The target is a DUF3236 domain-containing protein from Euryarchaeota.

Target sequence: MLEDLIGKAYLESAEDRRRGDRSEEVEAIREYIRSARRTVVPNWNAEKVDAINDVLRSFNLREAEHLQFNTNWADLTRMPALTKALMALDISGADLVIARGRLGVPGSGSLLVIMDSRGRLLSAAMSPPHVIHSMEVREAVRSEMTHALERIGFKR

Starting minibinder: MSKRERRARLIDKAGRDLAEFLVDPDMKAGEEGKGPDLLLIAKVFEPDSEAGKEALARHLRKAMR

Predicted complex (target, then binder):
């Protein structure tokens, strides 16, 4: 179970007995994502949700529900993407949250995160400022979503 | 090493691992010895982890300069 592996990894790290994730541990992350029955995307804009769902379908994963609400308050926080994800968990009780927002200060780039039902970060990807400014929002979202899944071992 | 000091070191390590994961487009999880510790990151970035966010920010500033 993923929770037990996370607790064990923390203890192993505390004892300096760990050198990054093992392949079977990342497999447990993938299985959690595959088994999610309810995935939500907190966003005002349906275009971003559509882009995320295009990618999820290409990986044969369940599509996310658009959790539409005012997320502007998150922009006042240090890392808006993480804040949006936690707001979504509080509102929805979903198994999986995919949230996207500013990486940090205005102009710092974008961060996409995948978060479990307990608010734990399972994967993430970013677009640096120079990439975002040269790219349409839909393209950036697709790239980030694809990257976040591929880097934890999902294949199309 | 005190319990508090140990926690602070793990938070810093998680922030560093996440920053490196974010800035290096070729970094993948699951390659023991090379990749990040996503399970440690998952534990540190549970809800209300301001210390984790601060550690991430410090390492990102260095990595993105």
């Amino acid at each position: 179970m993923l929770e037990d592996l996370i607790g064990k990894a923390y203890l192993e790290s505390a004892e300096d007995r760990r050198r990054g994730d093992r392949s079977e541990e990342v497999e447990a992350i993938r299985e959690y994502i595959r088994s999610a029955r309810r995935t939500v995307v907190p966003n005002w804009n349906a275009e971003k949700v559509d882009a995320i769902n295009d990618v999820l379908r290409s990986f044969n994963l369940r599509e996310a529900e658009h959790l539409q609400f005012n997320t502007n308050w998150a922009d006042l926080t240090r890392m808006p993407a993480l804040t949006k994800a936690l707001m979504a968990l509080d509102i929805s009780g979903a198994d999986l949250v995919i949230a996207r927002g500013r990486l940090g200060v205005p102009g710092s780039g974008s961060l996409l995160v995948i978060m479990d039902s307990r608010g734990r970060l399972l994967s993430a990807a970013m677009s640096p400022p120079h990439v975002i400014h040269s790219m349409e929002v839909r393209e950036a979202v697709r790239s980030e979503m694809t990257h976040a899944l591929e880097r934890i071992g999902f294949k199309r | 090493m005190s319990k508090r000091e140990r926690r602070a070191r793990l938070i810093d390590k998680a922030g560093r691992d996440l920053a490196e994961f974010l800035v290096d487009p070729d970094m993948k999880a699951g390659e023991e010895g090379k990749g990040p510790d996503l399970l440690l990151i998952a534990k540190v970035f549970e809800p209300d982890s301001e210390a984790g966010k601060e550690a991430l920010a410090r390492h990102l500033r260095k990595a993105m300069r």

All structures here are computed, and every change in binding is a model's prediction, not a measurement.

What happens in the first trial, when the binder changes F to E at position 21, M to R at position 27 and L to G at position 38? The predicted effect is strongly negative. Binder F21 lay against target R151 and L38 against target I29, while M27 reached R151 through its backbone. The variant has no reliable placement. Losing two hydrophobic side chains is a plausible cause, though the edits cannot be separated.

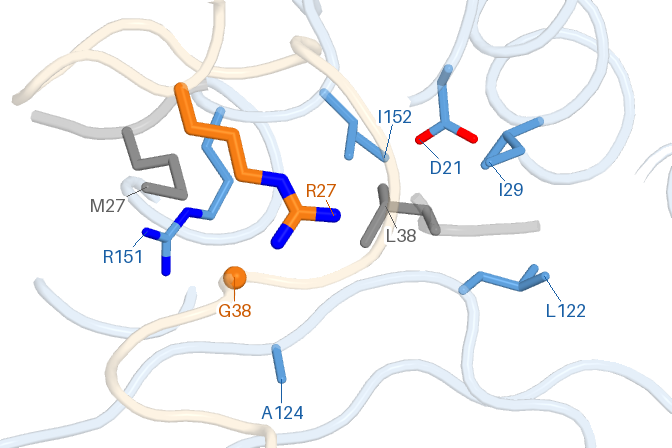
The edits at positions 38 and 27, overlaid on the earlier pose near target D21, I29 and R151, with old side chains gray, new ones orange and target residues blue. In every panel, a dashed line is a polar contact in that particular model; the discussion ignores those that don't recur across predictions.

How does the binder fare with A to G at position 29, G to W at position 30 and L to M at position 39? It is far less likely to bind, by the model, which cannot position it with confidence. Binder A29 touched target V26, G30 only grazed the surface, and L39 nestled among target L5, I6, A9, E25 and I29. A bulky ring in the loop or a more flexible side chain at 39 could each disturb that fit.

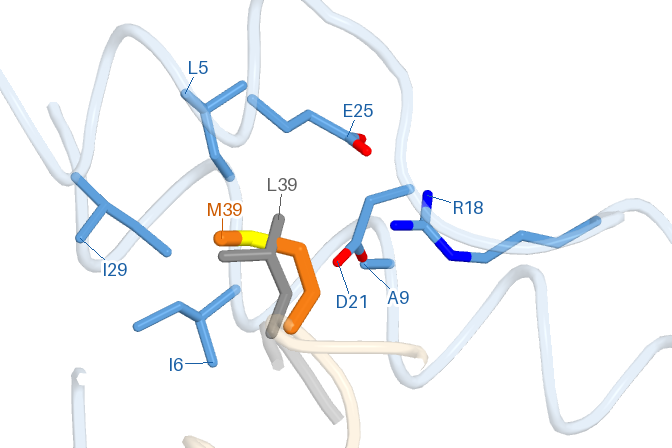
L to M at position 39, with target L5, I6, A9 and I29.

What about V to W at position 23 with E to Y at position 32? The pair is predicted to be neutral. Binder W23 rests on target M126, which valine hardly reached. Y32 gives up a salt bridge to target R22, but lies along target residues 18 to 20 and R22 and hydrogen-bonds to the R19 backbone. Gains and losses may cancel, and the starting design remains the parent sequence.

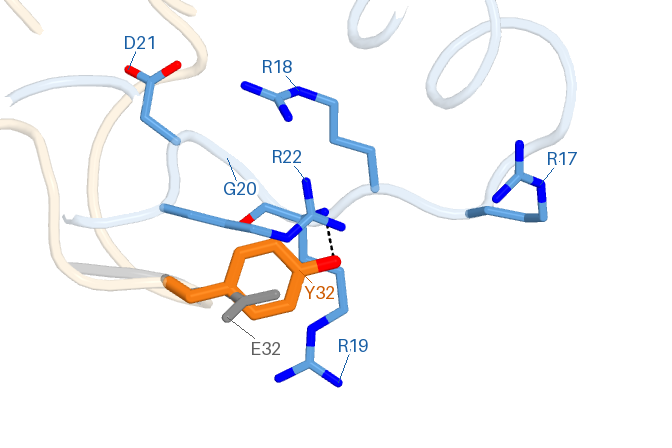
E to Y at position 32, beside target R18, R19, G20 and R22.

Where do P to L at position 25 and E to K at position 46 lead? They are predicted to impair binding severely, leaving no dependable pose. Binder P25 made a backbone hydrogen bond to target H147, and E46 lay against target R120. Leucine may loosen the loop, and lysine may be repelled by the arginine.

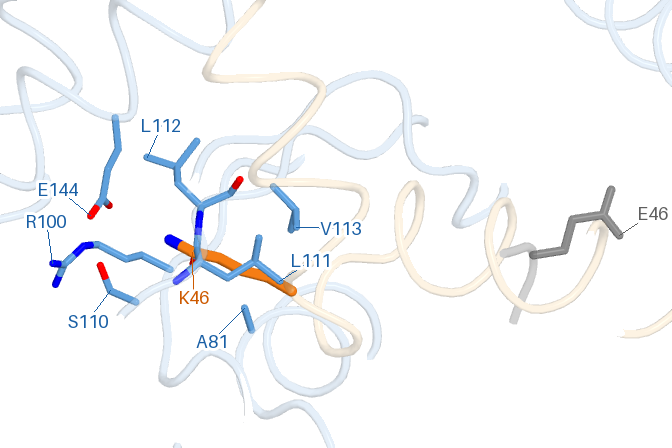
E to K at position 46, overlaid on the earlier pose, with target R100, L111 and E144.

What follows from R to L at position 6, F to W at position 21 and S to P at position 49? This trial is predicted to improve binding, and its variant becomes the parent sequence. Binder L6 keeps the contact with target A14. W21 holds on to target R151 and also reaches S123 and I152, while P49 meets target L86, where serine had no lasting contact. Binder M27 and K28 lose their contacts with R151. Broader nonpolar packing may explain the gain, but no single edit can claim it.

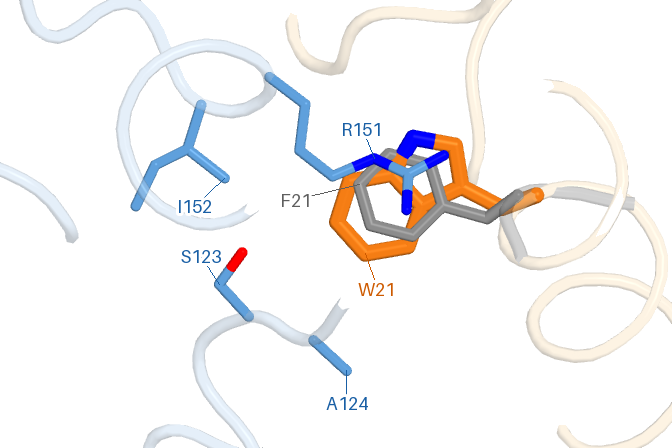
F to W at position 21, with target S123, A124, R151 and I152.

What does D to A at position 17 do? It is predicted to be highly beneficial and is carried forward. Neither side chain touches the target steadily, so the effect seems indirect. Elsewhere, binder K13 gains a salt bridge to target D16 and a hydrogen bond to the target S13 backbone, and binder L38 reaches target I152, while a few contacts around target residues 20 to 23 disappear. Alanine favors helices and may steady the binder's first one, although the contacts cannot establish this.

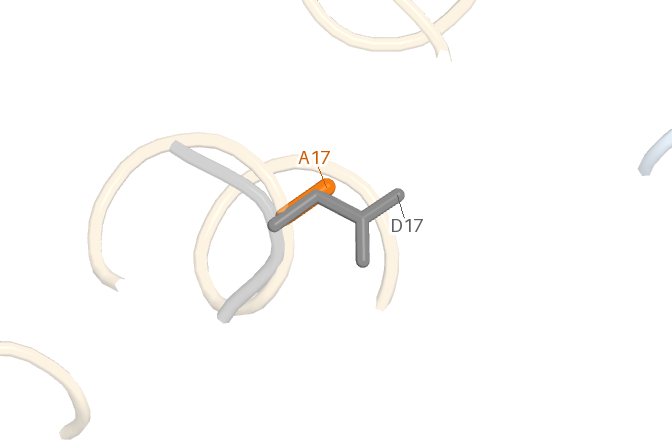
D to A at position 17, with no target residue near enough to draw.

And K to M at position 53? The predicted effect is large and negative. Binder K53, in the third helix, lay across target M79 and L82, whereas methionine finds no stable partner. The salt bridge from binder D37 to target R18 also goes. Methionine might seem suited to such greasy neighbors, but lysine offers both a carbon stem and a charged tip, and this site may need both.

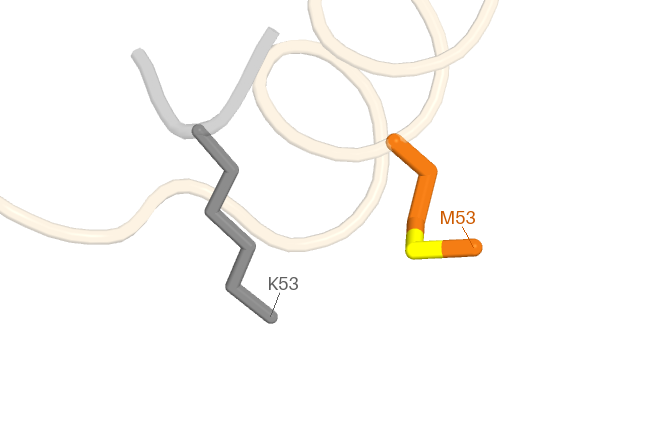
K to M at position 53, with the old binder overlaid on the new pose and no target residue within drawing range.

How do A to T at position 42 and F to I at position 45 turn out? The variant is more likely to bind, by the model, and takes over as the parent sequence. Binder T42 keeps the backbone hydrogen bond to target L121 and adds packing against I6 and L121. I45 retains target L82 and trades M115 for L86. Binder K53 now also hydrogen-bonds to target T83. The two branched side chains may fit this hydrophobic surface more closely, though their shares are unknown.

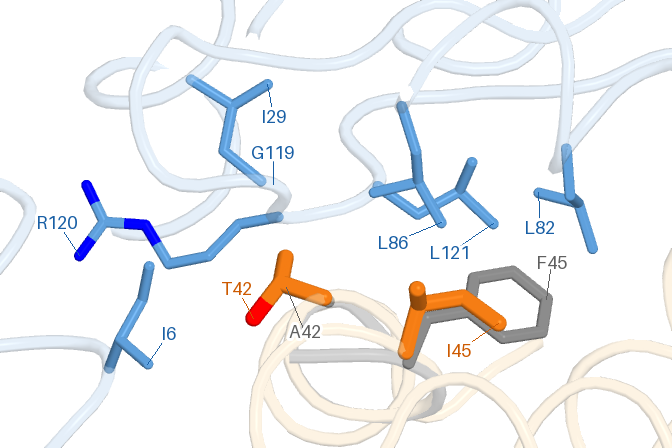
The edits at positions 42 and 45, among target I6, L82, L86 and L121.

What comes of L to I at position 18 with D to E at position 37? Binding is predicted to be greatly impaired, and the model settles on no trustworthy arrangement. Binder L18 touched target L121, and D37 formed a salt bridge with target R18 while sitting near the like-charged D21. Both edits preserve chemical character, which suggests that shape or reach matters at one site or both.

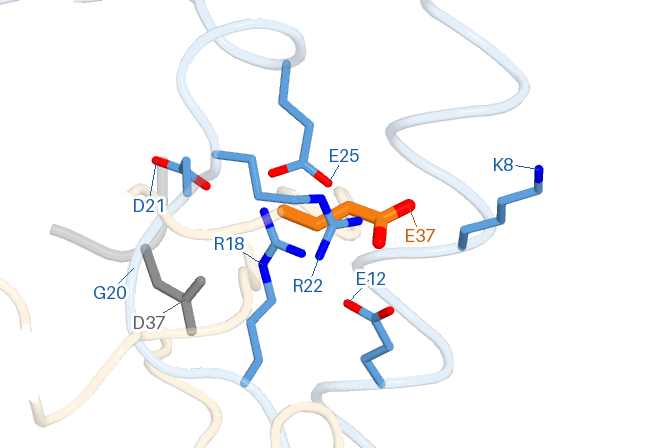
D to E at position 37, overlaid on the earlier pose near target R18, D21 and E25.

What if the binder takes L to I at position 40 and L to F at position 56? The pair is predicted to be strongly deleterious. Binder L40 covered target Y10 and S13, but isoleucine meets only A9. F56 loses the leucine's contact with target M79, and binder T42 loses its backbone bond to target L121. Hydrophobicity alone appears insufficient when the shape changes.

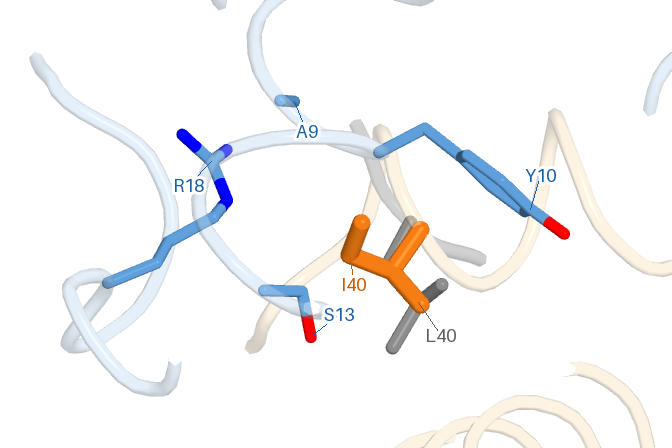
L to I at position 40, with target A9, Y10 and S13.

What is the effect of P to Y at position 36? It makes the binder much less likely to bind, by the model. Proline only brushed target G20 and D21, and Y36 actually gains a backbone hydrogen bond to D21. Yet the binder's first helix loses packing: L18 from target L121, W21 from S123 and V23 from M126. Proline may hold the loop in a shape that seats distant residues.

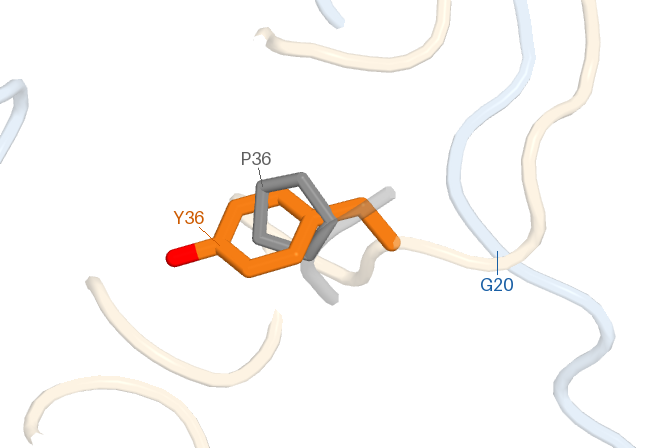
P to Y at position 36, beside target G20.

How about L to Q at position 10, P to G at position 36 and L to Q at position 39? The predicted effect is sharply negative. Binder Q10 keeps target Y10 and A14 but drops S13, and G36 scarcely touches the target. Q39 keeps target A9 and D21 but leaves L5, I6 and E25. A polar amide probably suits that largely hydrophobic patch poorly, and glycine may also slacken the loop.

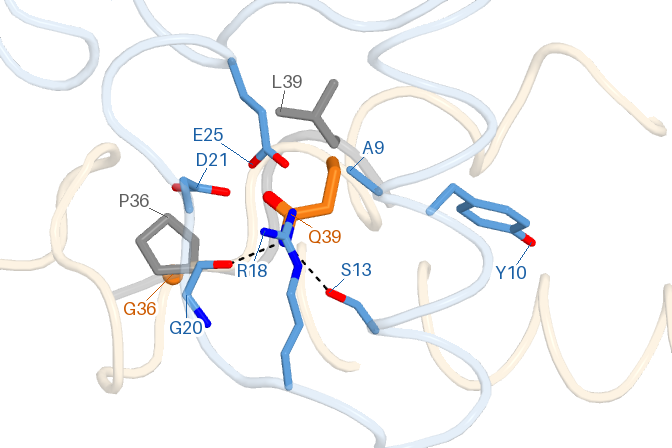
The edits at positions 39 and 36, near target A9, G20, D21 and E25.

What happens with L to F at position 18? This edit is predicted to impair binding heavily. Binder F18 keeps target L121 and adds A124, but earlier in the same helix R9 loses its bonds to target A14 and D16, and L10 leaves A14. The ring may shift the helix, costing more than its extra contact brings.

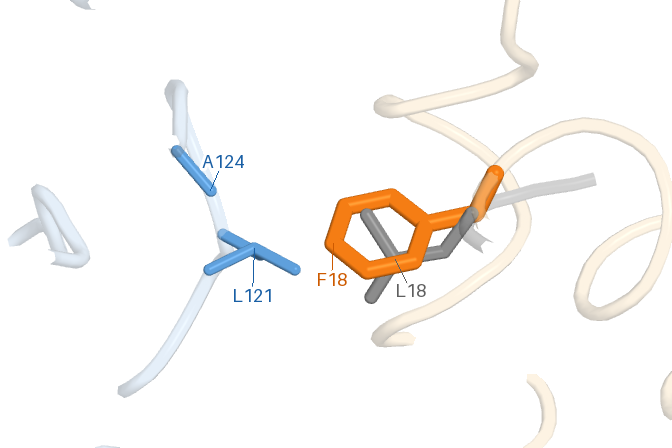
L to F at position 18, with target L121 and A124.

How do L to N at position 22 and P to A at position 25 perform? They are predicted to be very deleterious, and no convincing complex forms in the model. Binder L22 covered target L111, A124, A125 and M126, a nonpolar patch that asparagine should suit badly. P25 bonded to target H147 through its backbone. Both replacements of this proline accompany large losses, but neither is tested alone.

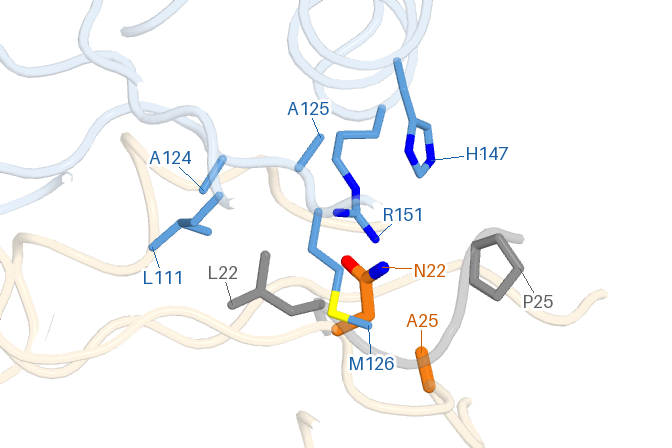
The edits at positions 22 and 25, overlaid on the earlier pose near target L111, M126 and H147.

What does W to A at position 21 bring? By the model, the binder becomes far less likely to bind. Alanine preserves the backbone hydrogen bond to target R151 but loses all of the ring's packing on S123, R151 and I152. Since this edit stands alone, it supports a need for the large side chain itself.

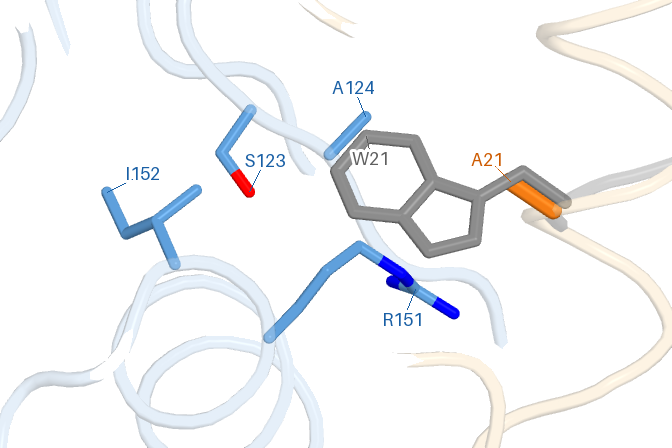
W to A at position 21, with target S123, R151 and I152.

What results from R to S at position 9, L to Y at position 18 and L to E at position 56? The predicted effect is severely negative, with the binder's placement left uncertain. Binder R9 paired with target D16 and bonded to the A14 backbone, L18 met target L121, and L56 met target M79. Serine cannot form that salt bridge, tyrosine may crowd its site, and glutamate puts charge against a nonpolar partner. Any of these could contribute.

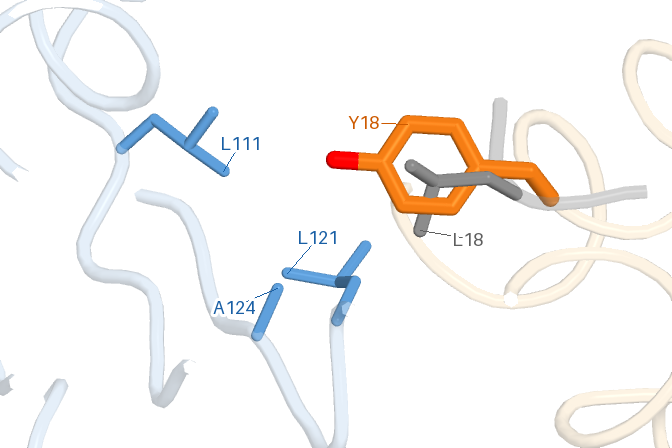
L to Y at position 18, with target L111, L121 and A124.

What about A to F at position 29, P to E at position 47 and K to S at position 53? Together they are predicted to impair binding greatly. Binder F29 adds packing on target R151, but binder W21 loses target I152. Position 47 only skims target Y10 either way. S53 keeps target M79 but loses R78, L82 and the hydrogen bond to T83. This fits the earlier sign that lysine matters there, without isolating it.

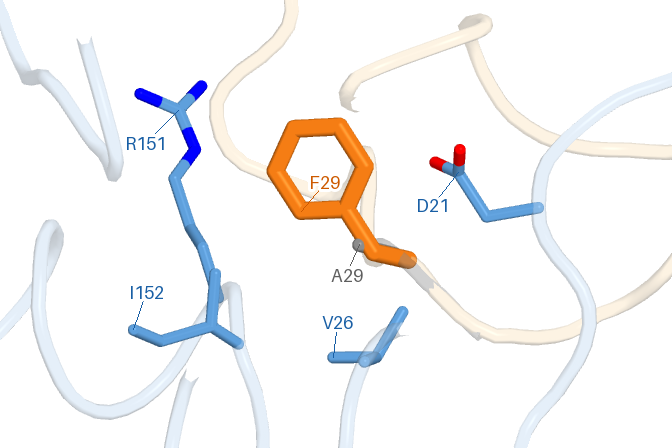
A to F at position 29, with target V26, R151 and I152.

The best design overall is the parent sequence from trial 8, carrying L6, A17, W21, T42, I45 and P49. It is predicted to bind far better than the start, with a confidently modelled interface.

Final sequence: MSKRELRARLIDKAGRALAEWLVDPDMKAGEEGKGPDLLLITKVIEPDPEAGKEALARHLRKAMR

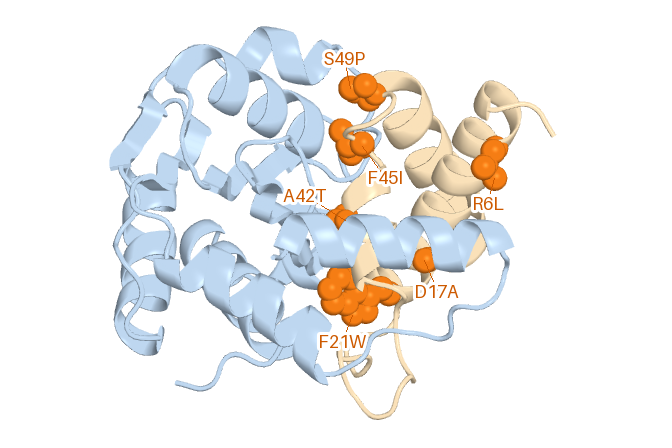
The final complex, with the target pale blue, the binder pale orange and side chains that differ from the start as orange spheres.

So what does this target want from a binder? The predictions most clearly favor a large aromatic at binder position 21 against target R151 and I152, leucine at 18 beside target L121, and lysine at 53 along target M79, L82 and T83. They also favor alanine at 17 and proline at 36, apparently for the binder's own shape.

With less certainty, since these edits come in groups, they favor leucines at binder positions 10, 39 and 40 against the target's first helix, at 22 on the patch around target M126, and at 56 on target M79. The same caution applies to branched T42 and I45, to proline at 25, and to binder R9 and D37 opposite target D16 and R18. The predictions argue against putting polar groups on the hydrophobic patches, removing the loop prolines, and adding bulk that wins one contact while unseating others.